Editing an antibody Fv against a Helicobacter tetratricopeptide repeat protein

The target is a tetratricopeptide repeat protein from an unclassified Helicobacter, possibly a single domain of it: MDKHLLASIYDIKGEKEKVVKICRNILDSNPKDKEAEETLRRIATKNIDISELNKDMYNFFIKANSKDELNELERWLIGN

The starting Fv, with the heavy and light chains each numbered sequentially: VH: EVQLVESGGGLVQPKGSLKLSCAASGFTFSSYEMNWVRQAPGKGLEWVARIDDKSLSYVTYYADSVKDRFTISRDDSQSMLYLQMNNLKTEDTAMYYCVRGLDAYWGQGTSVTVSS VL: DIQMTQSPASLSASVGETVTITCRASGNILYLLAWFQQKQGKSPQLLVYNANNLADGVPSRFSGSGSGTQYSLKINSLQPEDFGSYYCQHVLRAPSTFGGGTKLEIK

Modelled complex:
Amino acid sequence: MDKHLLASIYDIKGEKEKVVKICRNILDSNPKDKEAEETLRRIATKNIDISELNKDMYNFFIKANSKDELNELERWLIGN
Amino acid sequence: EVQLVESGGGLVQPKGSLKLSCAASGFTFSSYEMNWVRQAPGKGLEWVARIDDKSLSYVTYYADSVKDRFTISRDDSQSMLYLQMNNLKTEDTAMYYCVRGLDAYWGQGTSVTVSS
Amino acid sequence: DIQMTQSPASLSASVGETVTITCRASGNILYLLAWFQQKQGKSPQLLVYNANNLADGVPSRFSGSGSGTQYSLKINSLQPEDFGSYYCQHVLRAPSTFGGGTKLEIK
């Protein structure tokens, strides 16, 4: 699973520590990763942009290529 | 209560070797990144090395000043952190602290003196 | 690599005064900054994490602020037990470097 998408999923679940951990891991390997930087900035300001969160989830749905992936994401979102 | 207890410091000659240990208790050790931080006498704090937790496959990182001479490692089954120090130099003389990741619990430190 | 520049290097102040210590990072550290207090002969202790969160047990006269590349630690109503050295550290990515420190002396 894409690390950026995983960070977005943990962000929606409210698991800020896991988001930070994933983003730091991305930046340790690629210090210029702008998506990880933007994710950390968004979390740190405590002003979560709901449209950005919905956009990340929308992109995950668009990129999912199996019914099992789509069903699993749906169960995860509903179960939260 | 979180506890970190360093040991293994001492007096060693230049180009010698020493292995530091840190015994951890009071938390799930395998879930935390661990660090070594040092402080030369009368000087500031210097980050030395990091080892990630199990979920990030224990990746290691080093300060340039110690790269290729020091090796950080851990044994999650015994809740132990280690620092193998080889080819020691006088500038490695410092108090060495074991530090749990982002929430920064510190041990009491173990003293290393590198002197001819 | 991100370098931390801490100022002032030393500071002398009286009990009851308010002091501010600053750290500048060479690149955006995205609020991933910690402040530590070290009293002579002791291990450092965490005061502030994530730029503005007070660690457990730290008196409310301590506060952290800042964003981007500029961060500050403020101590209101300075007490005798507050003297010692103060350090910032970024924890965005390795190497997780420290500022040079500030020695706070109470008059």
């Amino acid at each position: 699973m894409d690390k950026h998408l995983l960070a977005s999923i943990y962000d929606i679940k409210g698991e800020k520590e896991k988001v930070v951990k994933i983003c730091r891991n991305i930046l340790d390997s690629n210090p210029k990763d702008k998506e990880a930087e933007e994710t950390l900035r968004r979390i740190a300001t405590k002003n979560i942009d709901i449209s950005e969160l919905n956009k990340d989830m929308y992109n995950f749905f668009i990129k999912a290529n199996s019914k099992d992936e789509l069903n699993e994401l749906e169960r995860w979102l509903i179960g939260n | 209560e979180v506890q970190l207890v360093e040991s293994g410091g001492g007096l060693v000659q230049p180009k010698g070797s020493l292995k530091l240990s840190c015994a951890a208790s009071g938390f799930t050790f395998s879930s935390y990144e661990m660090n070594w931080v040092r402080q030369a006498p009368g000087k500031g704090l210097e980050w030395v090395a990091r080892i990630d937790d199990k979920s990030l496959s224990y990746v290691t990182y080093y300060a340039d000043s110690v790269k290729d001479r020091f090796t950080i490692s851990r044994d999650d089954s015994q809740s132990m952190l280690y620092l193998q120090m080889n080819n020691l130099k006088t500038e490695d003389t410092a108090m060495y602290y074991c530090v749990r990741g982002l929430d920064a619990y510190w041990g009491q430190g173990t003293s290393v003196t590198v002197s001819s | 690599d991100i370098q931390m520049t801490q100022s002032p290097a030393s500071l002398s102040a009286s009990v009851g005064e308010t002091v501010t210590i600053t750290c500048r990072a060479s690149g955006n550290i995205l609020y991933l900054l910690a402040w530590f207090q070290q009293k002579q002969g002791k291990s450092p202790q965490l005061l502030v994490y994530n730029a503005n969160n007070l660690a457990d047990g730290v008196p409310s006269r301590f506060s952290g602020s800042g964003s981007g590349t500029q961060y500050s630690l403020k101590i209101n109503s300075l007490q005798p037990e507050d003297f010692g050295s103060y350090y910032c550290q970024h924890v965005l990515r390795a190497p997780s470097t420290f500022g040079g420190g500030t020695k706070l002396e109470i008059k």

Every structure and change in binding here is predicted, not measured.

Round 1. Heavy arginine 50 to asparagine with light arginine 93 to lysine gives a large loss in predicted affinity. Heavy Arg50, in CDR-H2, had a salt bridge to target Asp28, and light Arg93, in CDR-L3, lay against target Leu27, Asp28 and Pro31. Asparagine gives up the charge while lysine keeps it, but with no reliable pose, neither edit can be singled out.

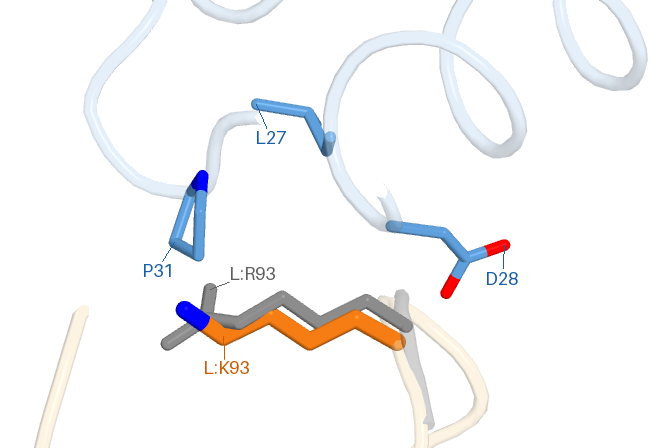
Light arginine 93 to lysine, laid onto the earlier pose by target Leu27, Asp28 and Pro31, with the old side chain gray, the new one orange and target residues blue. Each close-up shows one of several predicted models, with close polar atoms joined by dashes; some don't hold up in repeat predictions, and the text doesn't count them.

Round 2. Once heavy aspartate 53 to phenylalanine and light arginine 93 to glutamine are introduced, the Fv is predicted to bind far more weakly. Heavy Asp53, in CDR-H2, paired with target Lys21, and glutamine removes a positive charge near target Asp28. Either lost charge could matter, though the pose is too uncertain to tell.

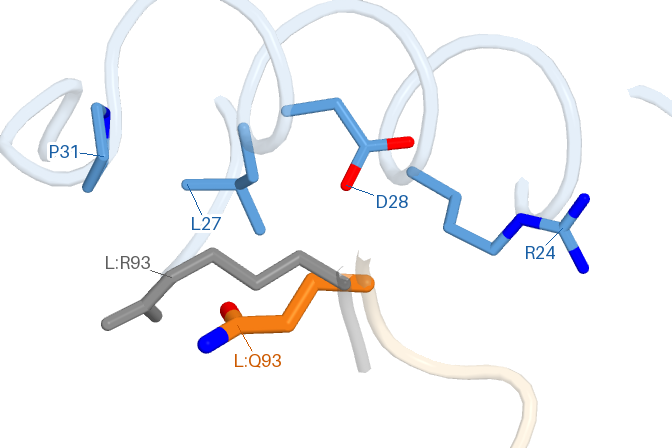
Light arginine 93 to glutamine near target Arg24, Leu27, Asp28 and Pro31.

Round 3. The binder with heavy arginine 50 to threonine, light tyrosine 31 to serine and light leucine 92 to tyrosine is a much weaker predicted hit than the incumbent. Threonine cannot keep the salt bridge to target Asp28, serine removes the CDR-L1 ring resting on target Ala44 and Thr45, and tyrosine adds bulk at target Leu27. No dependable pose emerges to separate these effects.

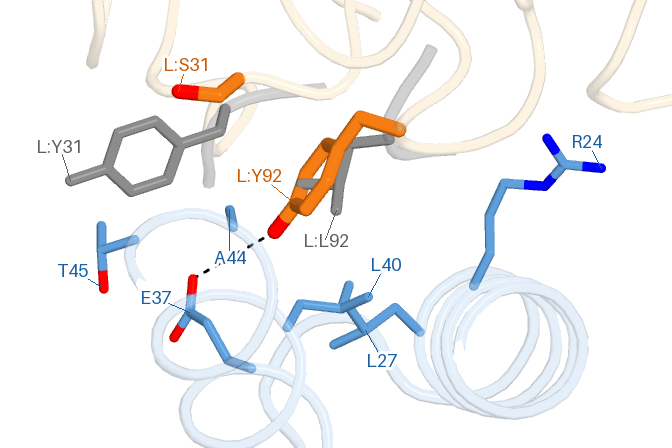
Light leucine 92 to tyrosine and tyrosine 31 to serine, with target Leu27, Leu40, Ala44 and Thr45.

Round 4. The variant with light leucine 30 to tryptophan and light leucine 92 to asparagine is predicted to bind far less avidly than the incumbent. Light Leu30, in CDR-L1, sat against target Glu37 and Leu40, and light Leu92 against target Leu27. A bulky ring and a polar amide may suit those leucine contacts poorly, but again the placement is unresolved.

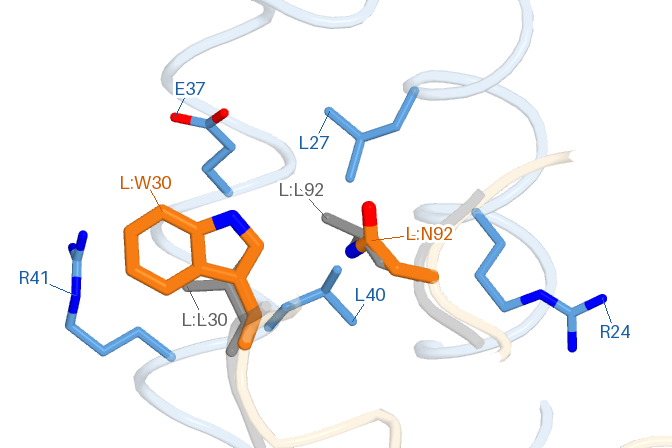
Light leucine 30 to tryptophan and leucine 92 to asparagine, with target Leu27, Glu37 and Leu40.

Round 5. The binder bearing heavy leucine 102 to proline and light asparagine 50 to tryptophan outperforms the incumbent in prediction and replaces it. Light Asn50, in CDR-L2, had no consistent contact, whereas tryptophan spreads over target Lys16, Glu17 and Val20. In CDR-H3, proline only grazes target Arg24, which leucine had packed against. Burying the valine and neighboring side-chain carbons under a ring is a plausible source of the gain, though neither edit is tested alone.

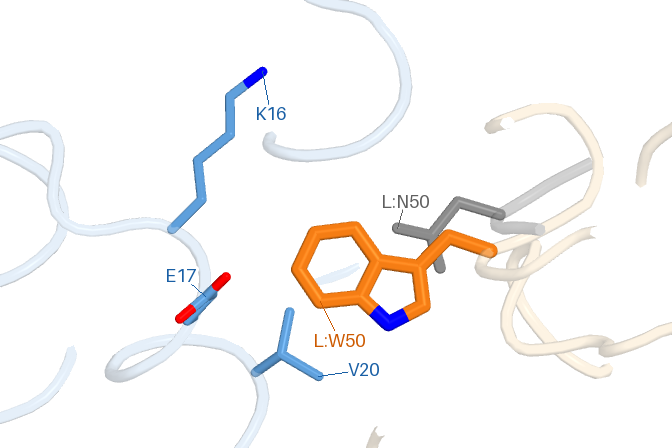
Light asparagine 50 to tryptophan beside target Lys16, Glu17 and Val20.

Round 6. Light leucine 30 to valine is predicted to enhance affinity, and it carries forward. Valine keeps the contacts with target Glu37 and Leu40 and adds Arg41, while neighboring light Tyr31 regains target Thr45. The shorter hydrophobic side chain probably lets CDR-L1 settle more snugly on this helix.

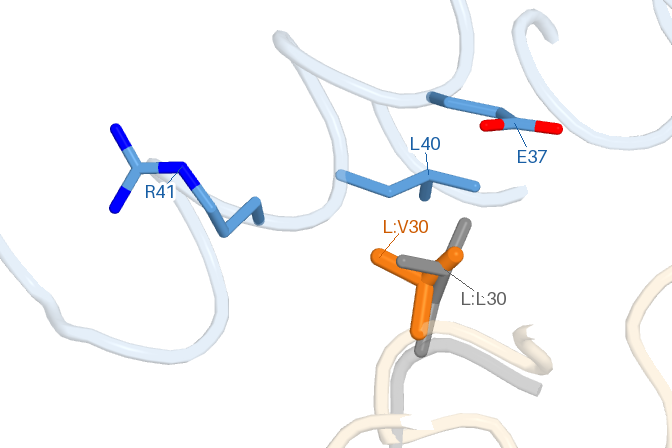
Light leucine 30 to valine with target Glu37, Leu40 and Arg41.

Round 7. Heavy serine 31 to threonine, heavy serine 55 to threonine and light alanine 94 to isoleucine together bring a large drop in predicted affinity. Heavy position 55, in CDR-H2, loses its hydrogen bond to target Lys21, and heavy Asp52 leaves the vicinity of target Asp28. Heavy position 31, in CDR-H1, still only brushes that lysine, and light position 94, in CDR-L3, keeps its backbone bond to the aspartate. These modest changes hardly explain so big a drop.

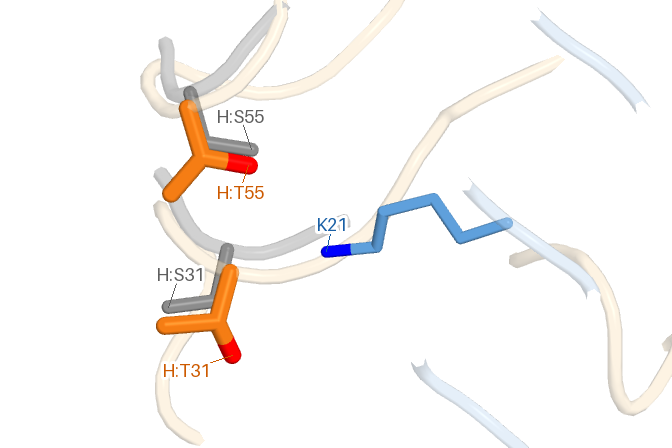
Heavy serines 55 and 31 to threonine near target Lys21.

Round 8. With heavy serine 31 to phenylalanine, heavy leucine 56 to alanine and light leucine 92 to phenylalanine, the Fv becomes a far weaker binder in the model. Heavy Phe31 reaches target Lys18 and makes a backbone bond to Lys21, and light Phe92 still meets target Leu27. However, heavy Ala56, in CDR-H2, gives up leucine's packing on target Lys21 and Asn25. The pose shifts, breaking the heavy Arg50 salt bridge and heavy Ser55 hydrogen bond, and the new contacts apparently cannot compensate.

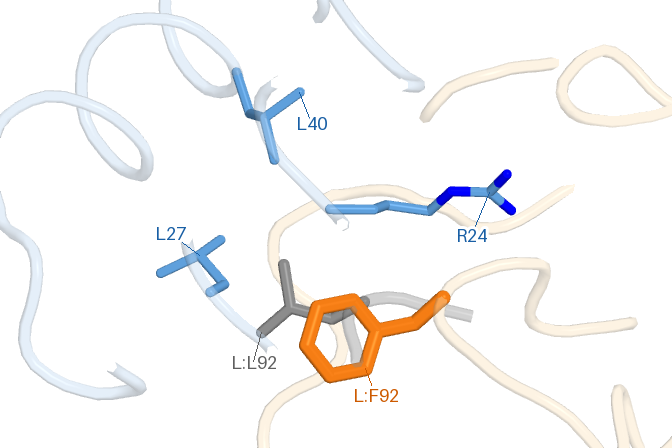
Light leucine 92 to phenylalanine with target Arg24, Leu27 and Leu40.

Round 9. The binder with heavy aspartate 103 to valine is a weaker predicted hit than the incumbent. Neither side chain at this CDR-H3 position holds a contact with the target. Yet the pose moves, taking light Leu32 off target Val20 and Arg24, and light Trp50 off target Glu17. The aspartate may act indirectly, perhaps by supporting the loop's shape.

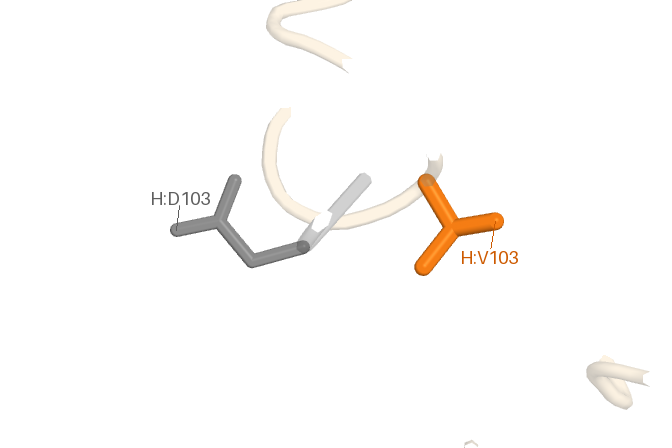
Heavy aspartate 103 to valine, with the old binder laid onto the new pose and no target residue close enough to draw.

Round 10. The heavy leucine 56 to phenylalanine variant is expected to bind less avidly than the incumbent. The ring keeps target Lys21 and Asn25 and adds Ile22. Meanwhile, that lysine trades its hydrogen bond with heavy Ser55 for a backbone bond with heavy Ser31. In this setting, the extra packing seems not to repay the rearrangement.

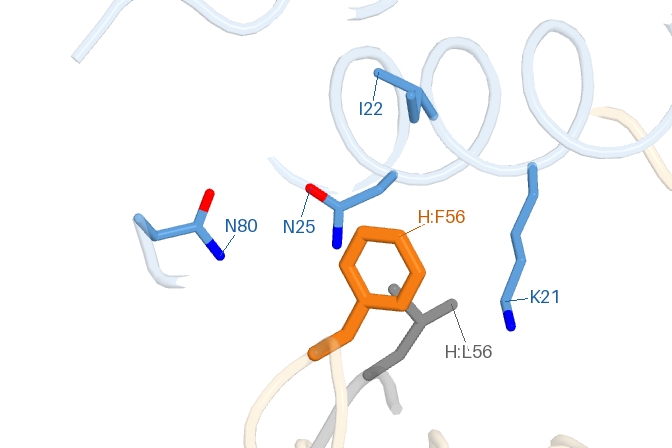
Heavy leucine 56 to phenylalanine beside target Lys21, Ile22 and Asn25.

Round 11. The binder bearing heavy leucine 56 to tyrosine and light asparagine 52 to serine is predicted to underperform the incumbent. Tyrosine covers target Lys21 and Asn25 and extends to Ile78, but the heavy Ser55 hydrogen bond goes again, echoing the phenylalanine result. Light position 52, in CDR-L2, stays clear of the target before and after, so its share is unknown.

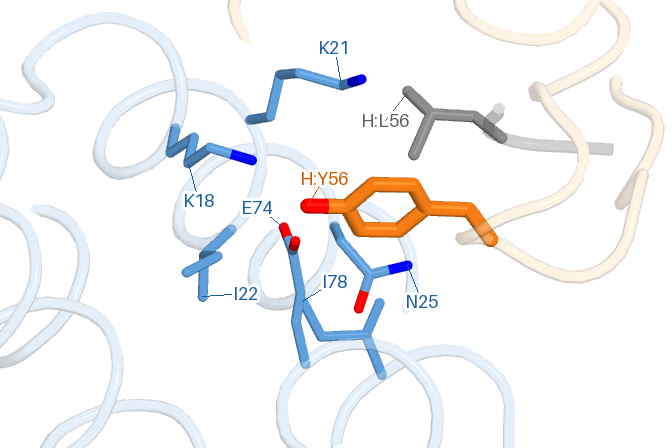
Heavy leucine 56 to tyrosine among target Lys21, Ile22, Asn25 and Ile78.

Round 12. Heavy arginine 50 to tyrosine sharply reduces predicted affinity. Arginine sat close to the like-charged target Arg24 but also paired with target Asp28. Tyrosine ends both interactions and only skims Arg24, and heavy Ser55 lets go of target Lys21. The likely cost is giving up polar bonds with nothing here to replace them.

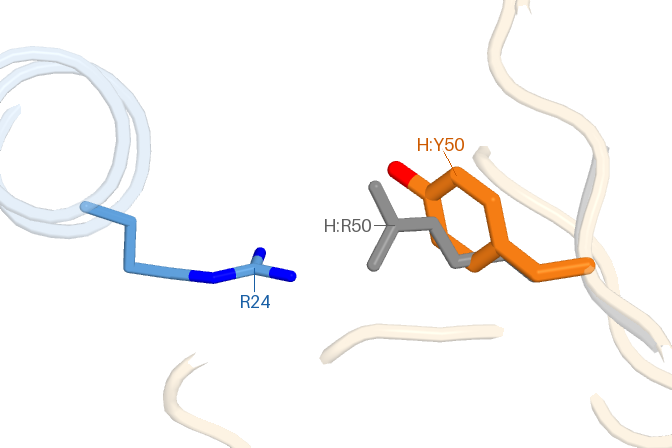
Heavy arginine 50 to tyrosine near target Arg24, with the old binder laid onto the new pose.

Round 13. Heavy serine 31 to tryptophan, heavy aspartate 53 to glutamine and light leucine 92 to tryptophan yield a large predicted loss. Glutamine removes a charged partner of target Lys21, while big rings replace a serine at the edge of that lysine and the leucine against target Leu27. Crowding is possible, but there is no trustworthy pose to check.

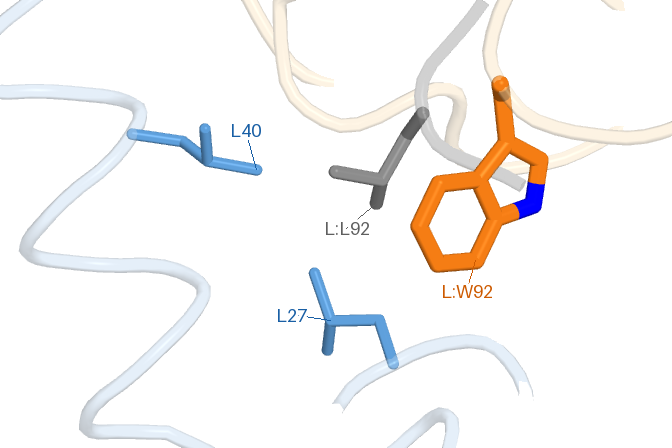
Light leucine 92 to tryptophan with target Leu27 and Leu40.

Round 14. Once heavy leucine 56 to tyrosine and heavy aspartate 103 to valine are introduced, the Fv is expected to bind more weakly. Tyrosine keeps leucine's contacts with target Lys21 and Asn25, and valine remains out of contact. As in round 10, the lysine swaps heavy Ser55 for the backbone of heavy Ser31, and here heavy Asp52 also moves away from target Asp28. The valine already loses alone, and tyrosine does not rescue it.

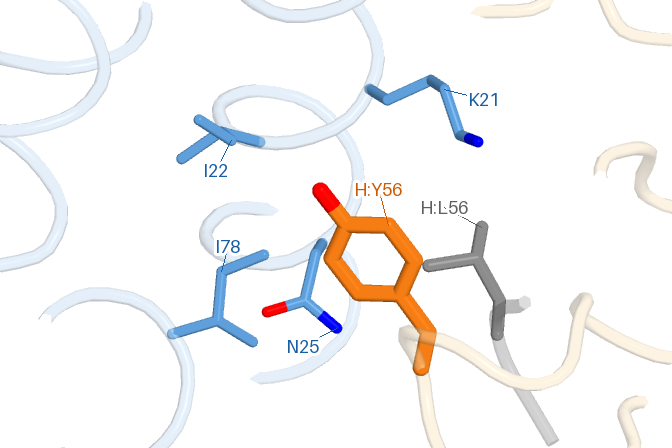
Heavy leucine 56 to tyrosine with target Lys21, Ile22, Asn25 and Ile78.

Round 15. The binder with heavy serine 55 to alanine and light tyrosine 31 to asparagine is a weaker predicted hit than the incumbent. Lacking a hydroxyl, alanine cannot hydrogen-bond to target Lys21 and touches target Ile78 instead. Asparagine still meets target Ala44 and Thr45, presumably with less surface than the ring. Either edit could be responsible.

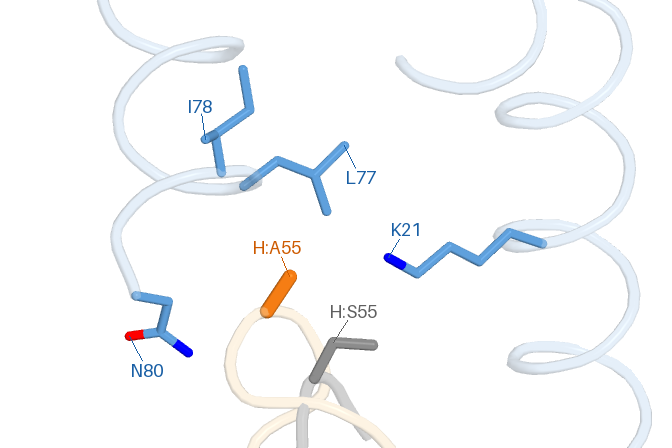
Heavy serine 55 to alanine near target Lys21, Leu77 and Ile78.

Round 16. The variant with heavy serine 31 to aspartate, heavy arginine 50 to tyrosine and heavy leucine 56 to tyrosine is predicted to bind more avidly than the incumbent, and takes its place. The pose shifts, and target Lys21 exchanges heavy Asp53 and Ser55 for salt bridges with heavy Glu33 and Asp52 and a hydrogen bond with heavy Tyr50. Heavy Tyr56 packs against target Lys21 and Asn25, while heavy Asp31 makes no lasting contact. Heavy Asp52 also escapes the like-charged target Asp28, though heavy Asp103 nears target Glu17. Both tyrosines appeared in losing variants earlier, so the gain seems to belong to the combination, probably through better enclosure of the lysine.

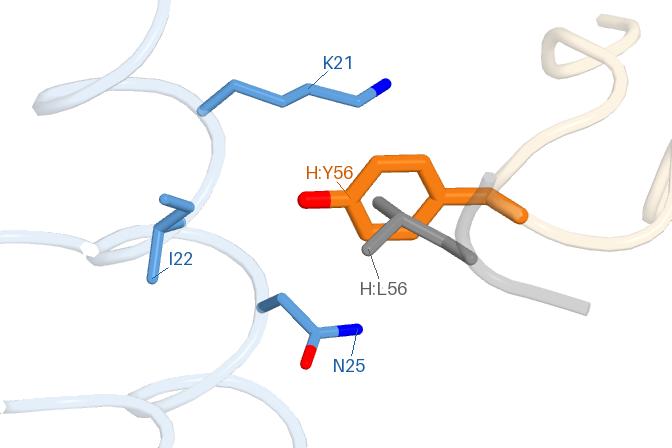
Heavy leucine 56 to tyrosine beside target Lys21, Ile22 and Asn25.

The best design is the round 16 variant, carrying heavy Asp31, Tyr50, Tyr56 and Pro102 with light Val30 and Trp50. Its modelled interface is confident, and it is predicted to bind far better than the start: VH: EVQLVESGGGLVQPKGSLKLSCAASGFTFSDYEMNWVRQAPGKGLEWVAYIDDKSYSYVTYYADSVKDRFTISRDDSQSMLYLQMNNLKTEDTAMYYCVRGPDAYWGQGTSVTVSS VL: DIQMTQSPASLSASVGETVTITCRASGNIVYLLAWFQQKQGKSPQLLVYWANNLADGVPSRFSGSGSGTQYSLKINSLQPEDFGSYYCQHVLRAPSTFGGGTKLEIK

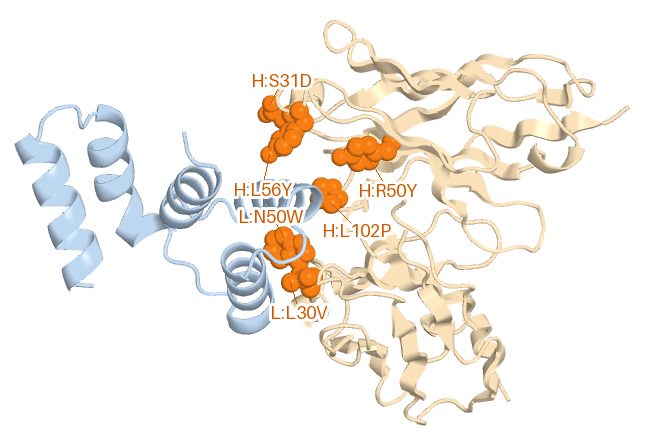
The final complex, with the target pale blue, the binder pale orange and side chains that differ from the start as orange spheres.

So what does this target want? The predictions favor acidic and aromatic partners for its Lys21 and Arg24. Heavy Glu33 pairs with both, heavy Asp52 and Tyr50 bond to the lysine, and heavy Tyr56 packs against it. The backbone of light Val91 and Leu92 holds the arginine.

On the light chain, they favor hydrophobic cover: a compact valine at 30 against target Glu37 and Leu40, Tyr31 over target Arg41, Ala44 and Thr45, and Leu32 on target Val20, Arg24 and Leu40. Light Trp50 spans target Lys16, Glu17, Val20, Ile43 and Ala44, with light Asn53 bonding to that alanine's backbone.

The predictions argue against valine at heavy 103, and against installing a ring at heavy 50 or 56 on its own. Replacing light Leu92, light Arg93 or heavy Asp53 also looks risky, although those edits only ever come bundled with others. Above all, they disfavor giving up a polar bond to target Lys21 or Asp28 unless a fuller network takes its place.